# Mutating a minibinder against Aquimarina acylphosphatase

The starting design was a 90-residue helical minibinder that lay against a largely loop-built surface of an acylphosphatase from Aquimarina.

Target sequence: MTKHYNITVKGIVQGVWYRKNTLEKAKQLNINGFVMNMPNGDVYVEAEGTSKQLNDLLEWCATGPEFAQVDTVSFEESHMKSFTDFEIRH

Starting binder sequence: QARISEREAEIIFVSQAGQAIENGDLSFLAENREALKKMTVEALAMFFASYREAKGAPEAAKELRAFYEENKDLFPAGFADFLRKFLAQQ

Predicted starting complex, target first:
């Protein structure tokens, strides 16, 4: 069963290629959705996949790429939007 | 005076430089050019790729070549080989 998570990543997470690495990880996991930088310094992800795919993504988000310092990862389940790919939004 | 760890300082610097680069602004790196000695080929390669994406070729290629040539002695070993291939890709 496919679910939709809204994910918020707080920390030193912008300017460190977090979005590019999230895209690569999502493609490895066969997750659809998007990732973007928020004006407040957060990285925001919407992701659709199975519970296992989404939990694997959440686990990765807590570490992030080499130059990220992740303080918190939070998420909530929301309605499916039926994304067909994973993209970086600006 | 309180000191942050060397790693934390690196993360903060990379984030600040990366955010400027993502906005098409090379000046932060240019104003902090001594930091180039402390950066890996991988991090610098990612900065150059990000700048080209933000600024668009061929203008970015000219600016990046000039920046490298002006600061050649500060770049880590191996970067010249990366740069030659990188600029050839357009």
């Amino acid at each position: 069963m496919t679910k939709h998570y809204n994910i918020t990543v707080k920390g030193i997470v912008q300017g460190v290629w977090y979005r590019k690495n999230t895209l690569e990880k999502a493609k490895q996991l066969n997750i659809n959705g998007f990732v973007m930088n928020m004006p407040n310094g957060d990285v925001y992800v919407e992701a659709e996949g199975t519970s296992k795919q989404l939990n694997d993504l959440l686990e990765w988000c807590a570490t992030g790429p080499e130059f990220a310092q992740v303080d918190t990862v939070s998420f909530e389940e929301s309605h499916m939007k039926s994304f067909t790919d994973f993209e970086i939004r600006h | 005076q309180a000191r942050i760890s060397e790693r934390e300082a690196e993360i903060i610097f990379v984030s600040q430089a990366g955010q400027a680069i993502e906005n098409g602004d090379l000046s932060f790196l240019a104003e902090n050019r001594e930091a180039l000695k402390k950066m890996t080929v991988e991090a610098l390669a990612m900065f150059f790729a990000s700048y080209r994406e933000a600024k668009g070729a061929p203008e970015a290629a000219k600016e990046l070549r000039a920046f490298y040539e002006e600061n050649k002695d500060l770049f880590p070993a191996g970067f010249a080989d990366f740069l030659r291939k990188f600029l050839a890709q357009q």

Structures and binding effects alike were computed, not measured, with each call resting on how a predicted interface was rated.

On binder helix 1, R7, E10, I11 and V14 gathered around target F67, and R7 also hydrogen-bonded to the backbone of target E66. Binder I11 and I12 met target I12, with I11 also reaching target Q69. Further along, binder S15 hydrogen-bonded to the backbone of target Q14, binder Q19 rested against that same residue, and binder E22 formed a salt bridge with target R19.

On binder helix 4, M46 and F47 lay against target W17, S50 hydrogen-bonded to it, and E53 paired with target K20. This design was the first template, meaning the best design so far, from which each mutant was made. All mutations were in the binder.

## M46K

The M46K mutant's predicted grip on the target was about as tight as before. Lysine lay against target W17 just as methionine had, probably because its long, flexible stem can cover an indole ring in much the same way. The template stayed unchanged.

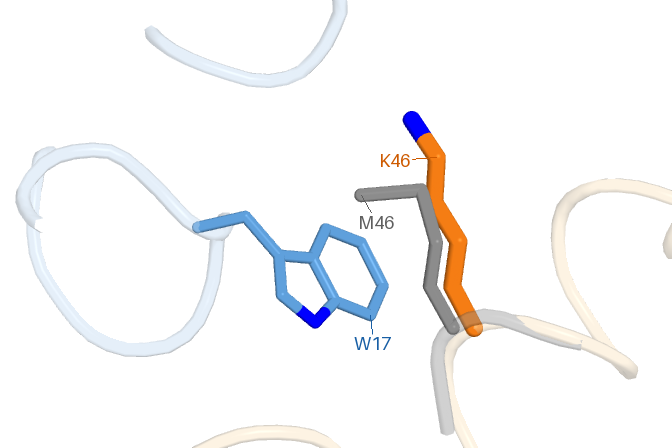
M46K beside target W17, with the old side chain in gray, the new one in orange and target residues in blue. Dashes in these pictures mark polar contacts in a single prediction; the text follows the consensus of the predictions, so the two can differ.

## V14T and F47L

Together, V14T and F47L were expected to lower affinity. Binder V14 had nestled against target W17 and F67, whereas the more polar threonine only grazed G15 and F67. Leucine at 47 lost phenylalanine's contact with target W17.

Elsewhere, binder M46 gained target V16 and F67, and binder A49 reached W17. However, binder R7 lost its hydrogen bond, and E10 and I11 left target F67. The gains on helix 4 apparently could not cover the losses, and the pair was dropped.

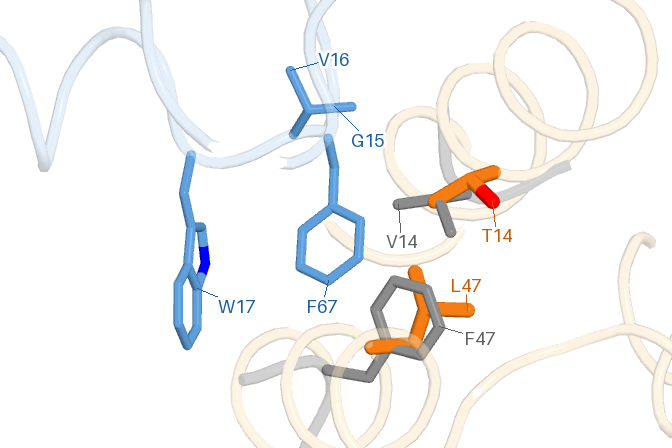
V14T and F47L with target G15, V16, W17 and F67.

## E53L

The binder was altered by E53L, and its modelled grip loosened greatly. Glutamate had formed a salt bridge with target K20, which uncharged leucine cannot do. The mutant could not be placed reliably on the target, suggesting that this charge pair helped anchor helix 4.

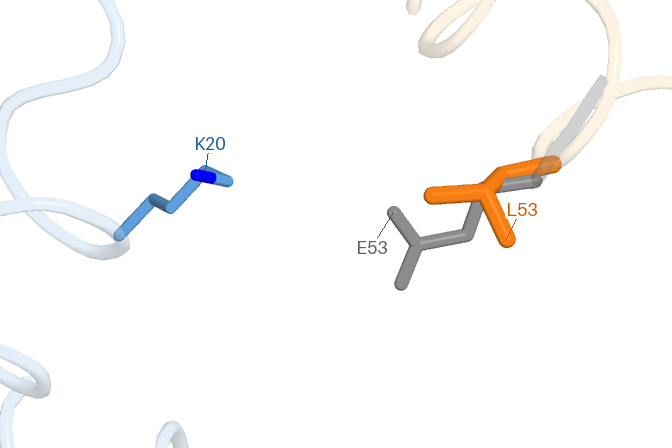
E53L beside target K20.

## S15E and M46F

Carrying S15E and M46F, the binder was predicted to bind far less readily, and no dependable arrangement emerged. Glutamate may have been too large to replace serine against the backbone of target Q14, or a rigid phenylalanine may have fitted target W17 less well than methionine. The two effects could not be separated.

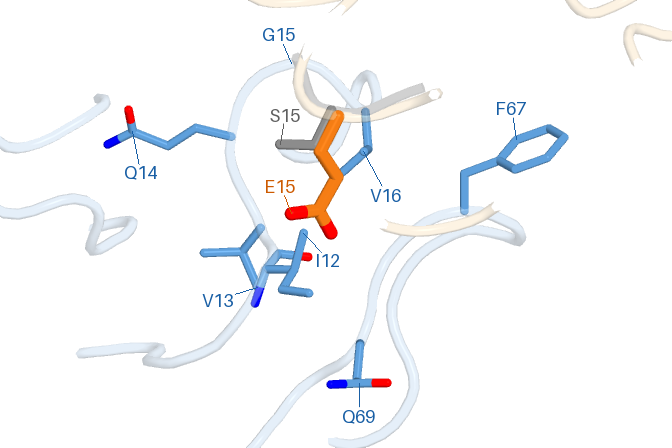
S15E laid onto the earlier design's pose, with target residues including Q14, G15 and V16.

## A43Q and M46E

The computed affinity of the A43Q and M46E mutant came out far behind the template's. Binder A43 had only brushed target W17 and F67, and glutamine now pressed against F67. Glutamate at 46 kept the contact with target W17 and added a salt bridge to K20. These seemingly favorable contacts did not explain the loss.

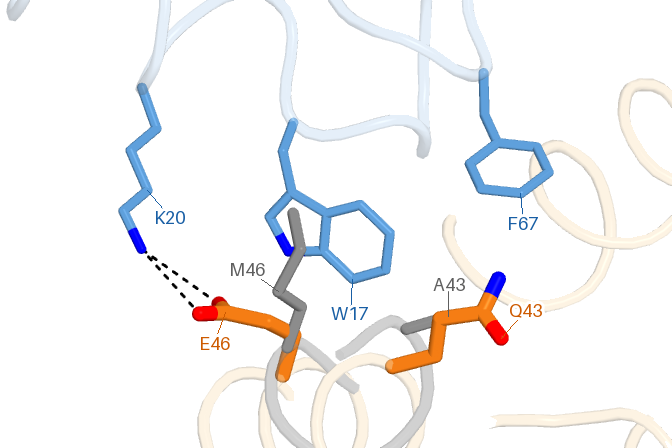
A43Q and M46E with target W17, K20 and F67.

## E53Q

The E53Q mutant's predicted grip was much looser than before, and its position on the target was uncertain. Glutamine keeps roughly the size and shape of glutamate but lacks the charge. Read alongside E53L, this suggested that target K20 needed a negative partner, and that polarity alone was insufficient.

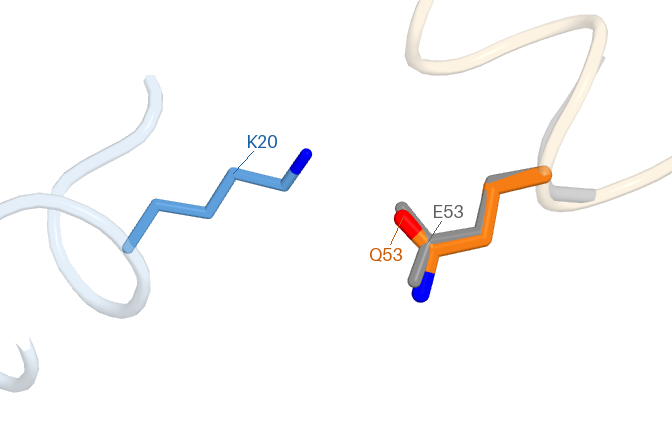
E53Q laid onto the earlier design's pose, beside target K20.

## R7K and S50A

R7K with S50A was expected to lower affinity sharply, and the complex could not be modelled with confidence. Lysine kept the charge at 7 but lacked arginine's broad, flat tip, which may have suited target E66 and F67. Alanine removed the hydroxyl that had bonded to target W17. Either loss could have mattered.

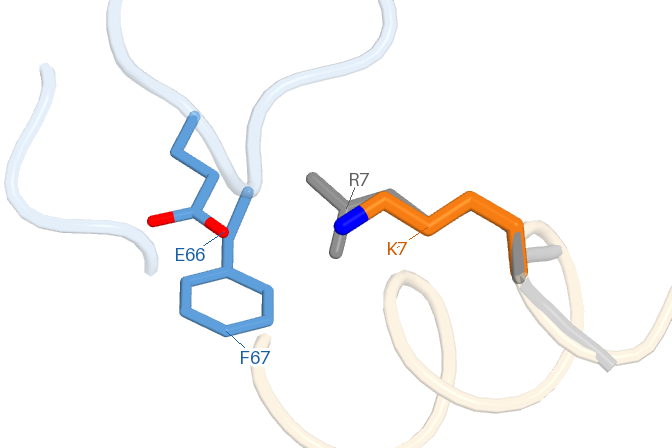
R7K with target E66 and F67.

## A30P and M46E

The mutations A30P and M46E greatly loosened the computed grip and left no trustworthy binding geometry. Binder A30 had made no lasting target contact, but proline could have disturbed helix 2, where it sat. Glutamate meanwhile put a negative charge where methionine had covered target W17, offering a second possible cause.

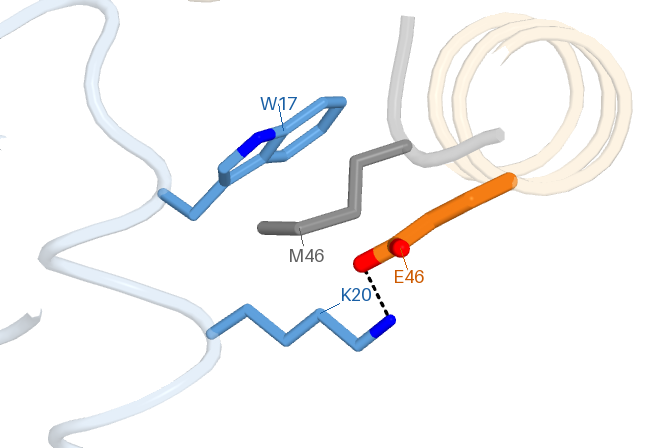
M46E with target W17 and K20.

## R7Y and M46Y

With R7Y and M46Y, the binder was predicted to bind far less readily, and its placement was unresolved. Both mutations exchanged a flexible chain for a bulky ring. Tyrosine may have missed arginine's hydrogen bond to target E66, crowded target W17 in methionine's place, or both.

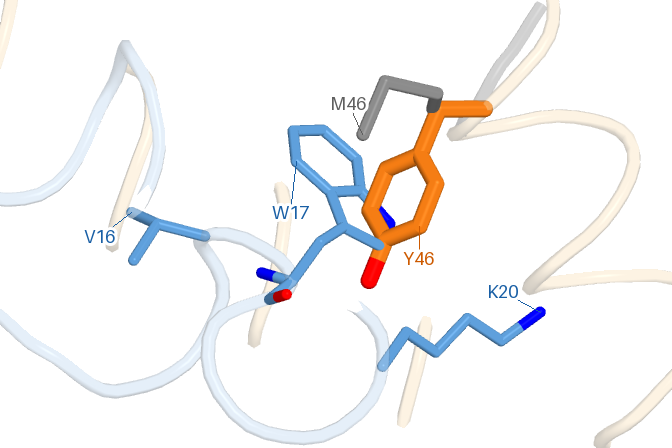
M46Y laid onto the earlier design's pose, with target V16, W17 and K20.

## R7S

Set against the template, the R7S mutant fell far behind in predicted affinity. Arginine had bonded to the backbone of target E66 and lain against F67, while the short serine held no consistent contact. Binder E10 and I11 also lost target F67, so arginine seemed to keep this whole stretch of helix 1 seated.

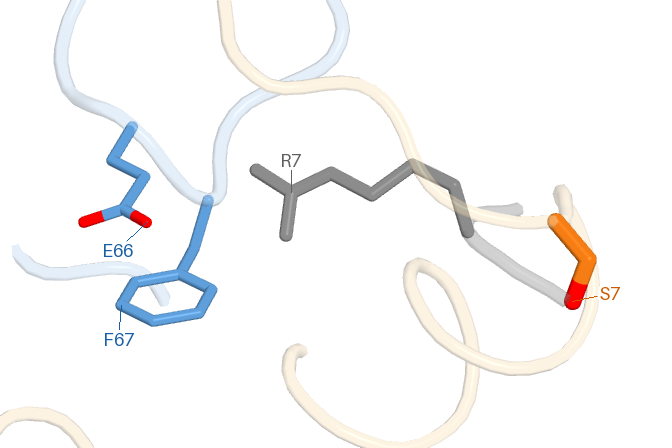
R7S with target E66 and F67.

## R7G and A43Y

The modelled grip of the R7G and A43Y mutant was far looser, with no clear docking position. Glycine removed the side chain that had engaged target E66 and F67, and tyrosine added bulk near W17 and F67. Given R7S, losing arginine may have been enough, so little could be learned about tyrosine at 43.

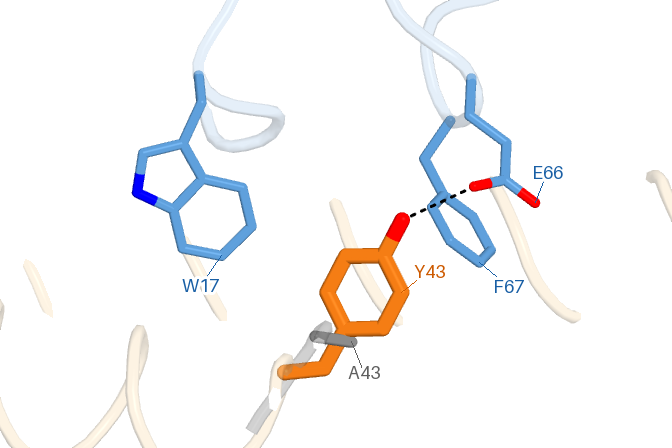
A43Y with target W17, E66 and F67.

## M46E

M46E alone was expected to lower affinity steeply, and it yielded no reliable complex. Lysine had been tolerated here, so charge as such was probably not the problem. Glutamate has a shorter hydrocarbon stem, and its carboxylate is a poor partner for an electron-rich ring such as target W17. This mutation could have accounted for both earlier losses that included it.

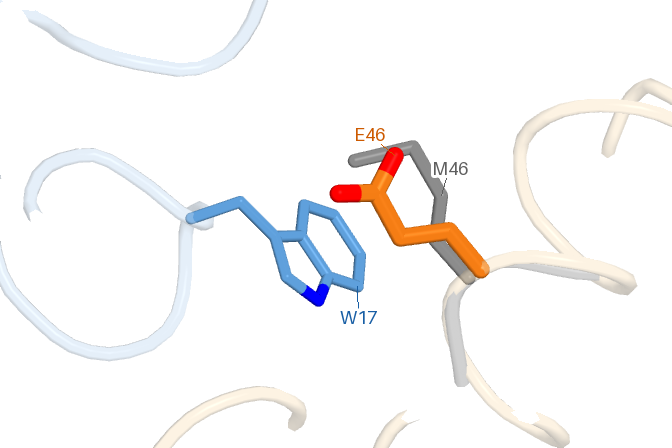
M46E laid onto the earlier design's pose, beside target W17.

## A43V

The binder was altered by A43V, which tightened its predicted grip. Where alanine on helix 4 had only skimmed target W17 and F67, valine made real contact with F67. Its extra methyl groups plausibly filled a small hydrophobic gap beside the ring. A43V was carried forward as the new template.

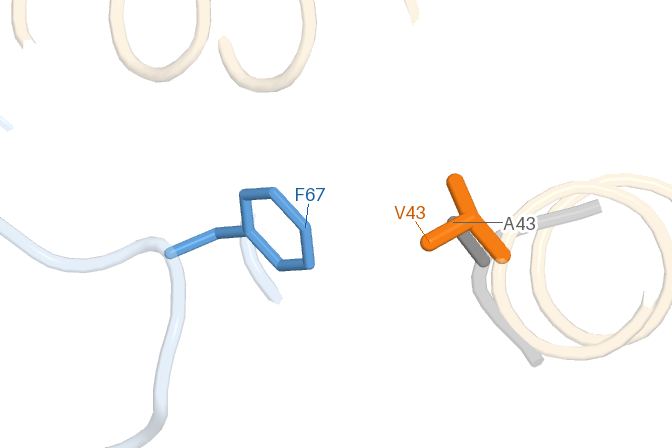
A43V beside target F67.

## M46I and S50F

Given M46I and S50F, the binder was predicted to bind much less readily than the A43V template, and no convincing fit was found. Phenylalanine could not keep serine's hydrogen bond to target W17 and needed far more room. Branched isoleucine may also have followed that ring less well than methionine, though neither mutation was tested alone.

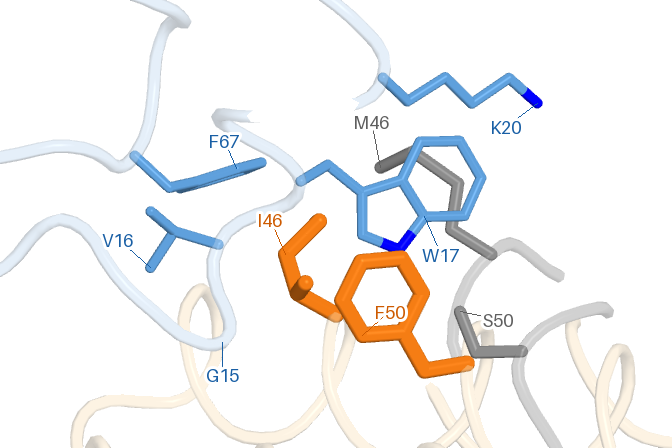
M46I and S50F with target G15, V16, W17, K20 and F67.

## E6P and M46K

The computed affinity of the E6P and M46K mutant came out ahead of the template's. Position 6, early in binder helix 1, had no lasting target contact before or after, and lysine at 46 preserved the packing against target W17. The salt bridge from binder E53 to target K20, seen in the starting design, was regained relative to the A43V template.

M46K had been about neutral earlier, so proline may have helped by stiffening the start of the helix. But E6P was never tested alone, and lysine might have behaved differently beside binder V43. Both mutations joined A43V in the template.

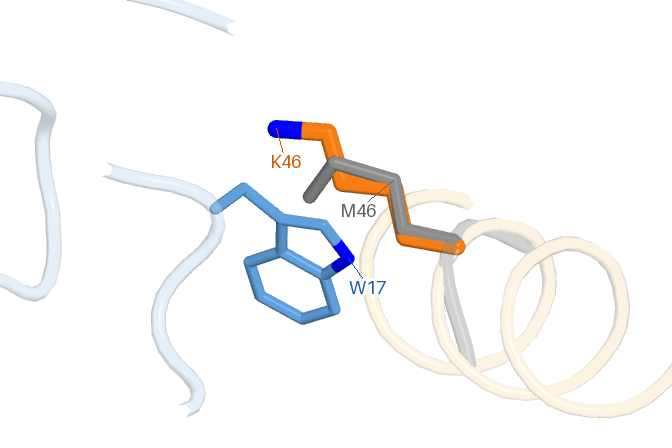
M46K beside target W17.

## V14A and Q19R

The V14A and Q19R mutant's predicted grip was far looser than the new template's, and its orientation was uncertain. Alanine trimmed a side chain that had touched both target W17 and F67. Arginine replaced the glutamine against target Q14 and may have been repelled by target R19. Their separate shares were unknown.

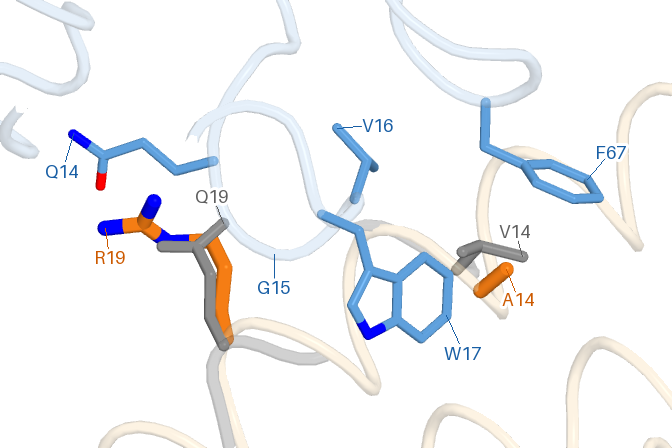
V14A and Q19R laid onto the earlier design's pose, with target residues including Q14, W17 and F67.

## E22R

E22R was expected to lower affinity severely, and the binder could no longer be positioned with confidence. Glutamate had formed a salt bridge with target R19, so reversing the charge probably turned an attraction into a repulsion.

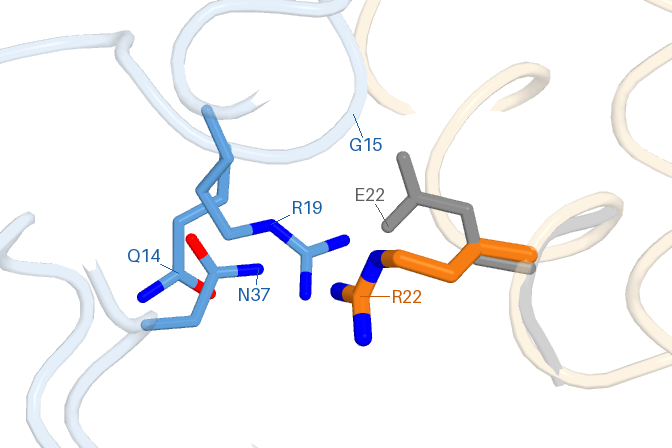
E22R laid onto the earlier design's pose, with target Q14, G15, R19 and N37.

## I12R and S50L

Introducing I12R and S50L greatly loosened the modelled grip and left the binding mode undefined. Arginine put a charge into a hydrophobic contact with target I12, while leucine removed the hydroxyl that had bonded to target W17. Either mismatch could have been responsible, and the template was kept.

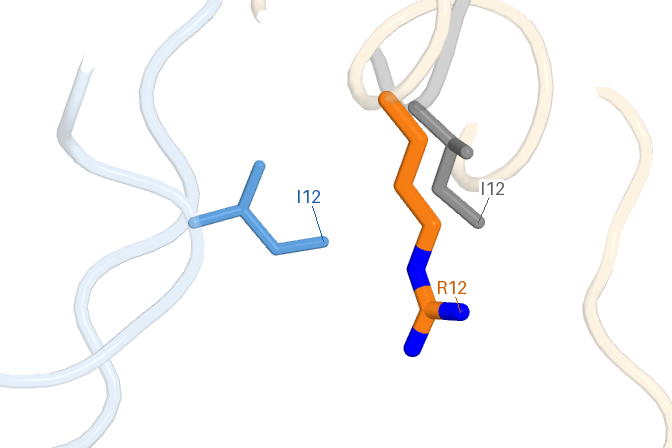
Binder I12R beside target I12.

## The final design

The best design carried E6P, A43V and M46K, and its predicted binding was far better than the starting design's.

Final binder sequence: QARISPREAEIIFVSQAGQAIENGDLSFLAENREALKKMTVEVLAKFFASYREAKGAPEAAKELRAFYEENKDLFPAGFADFLRKFLAQQ

Its confidently modelled interface kept the original contacts and added binder V43 against target F67. Binder E42 also lay near target E66, a possible repulsion that no mutant tested.

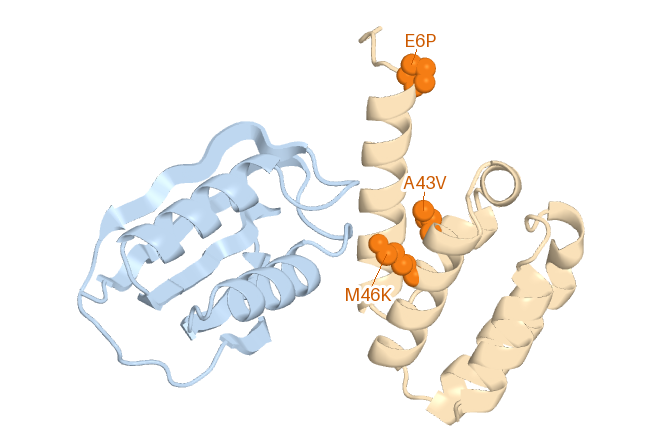
The whole final complex, with the target in pale blue, the binder in pale orange and side chains that differ from the start as orange spheres.

## What this target wants from a binder

The predictions favored close packing around target W17 and F67. Near F67, that meant arginine at binder position 7, which also reached the backbone of target E66, and a compact hydrophobic valine at 43. Against W17, it meant a long, flexible methionine or lysine at binder position 46. On the flanks, the predictions favored negative charges at binder 22 and 53, facing target R19 and K20.

Hydrophobic I12, V14 and F47 and the small hydrogen-bonding S15 and S50 also seemed worth keeping in the binder, although they were changed only in double mutants. The same caution applied to proline at 6.

The clearest things to avoid in the binder were shortening R7, placing glutamate at 46, reversing the charge at 22 and neutralizing 53. Rings or branching at 46 and bulk at 50 also appeared unfavorable, on the weaker evidence of paired mutations.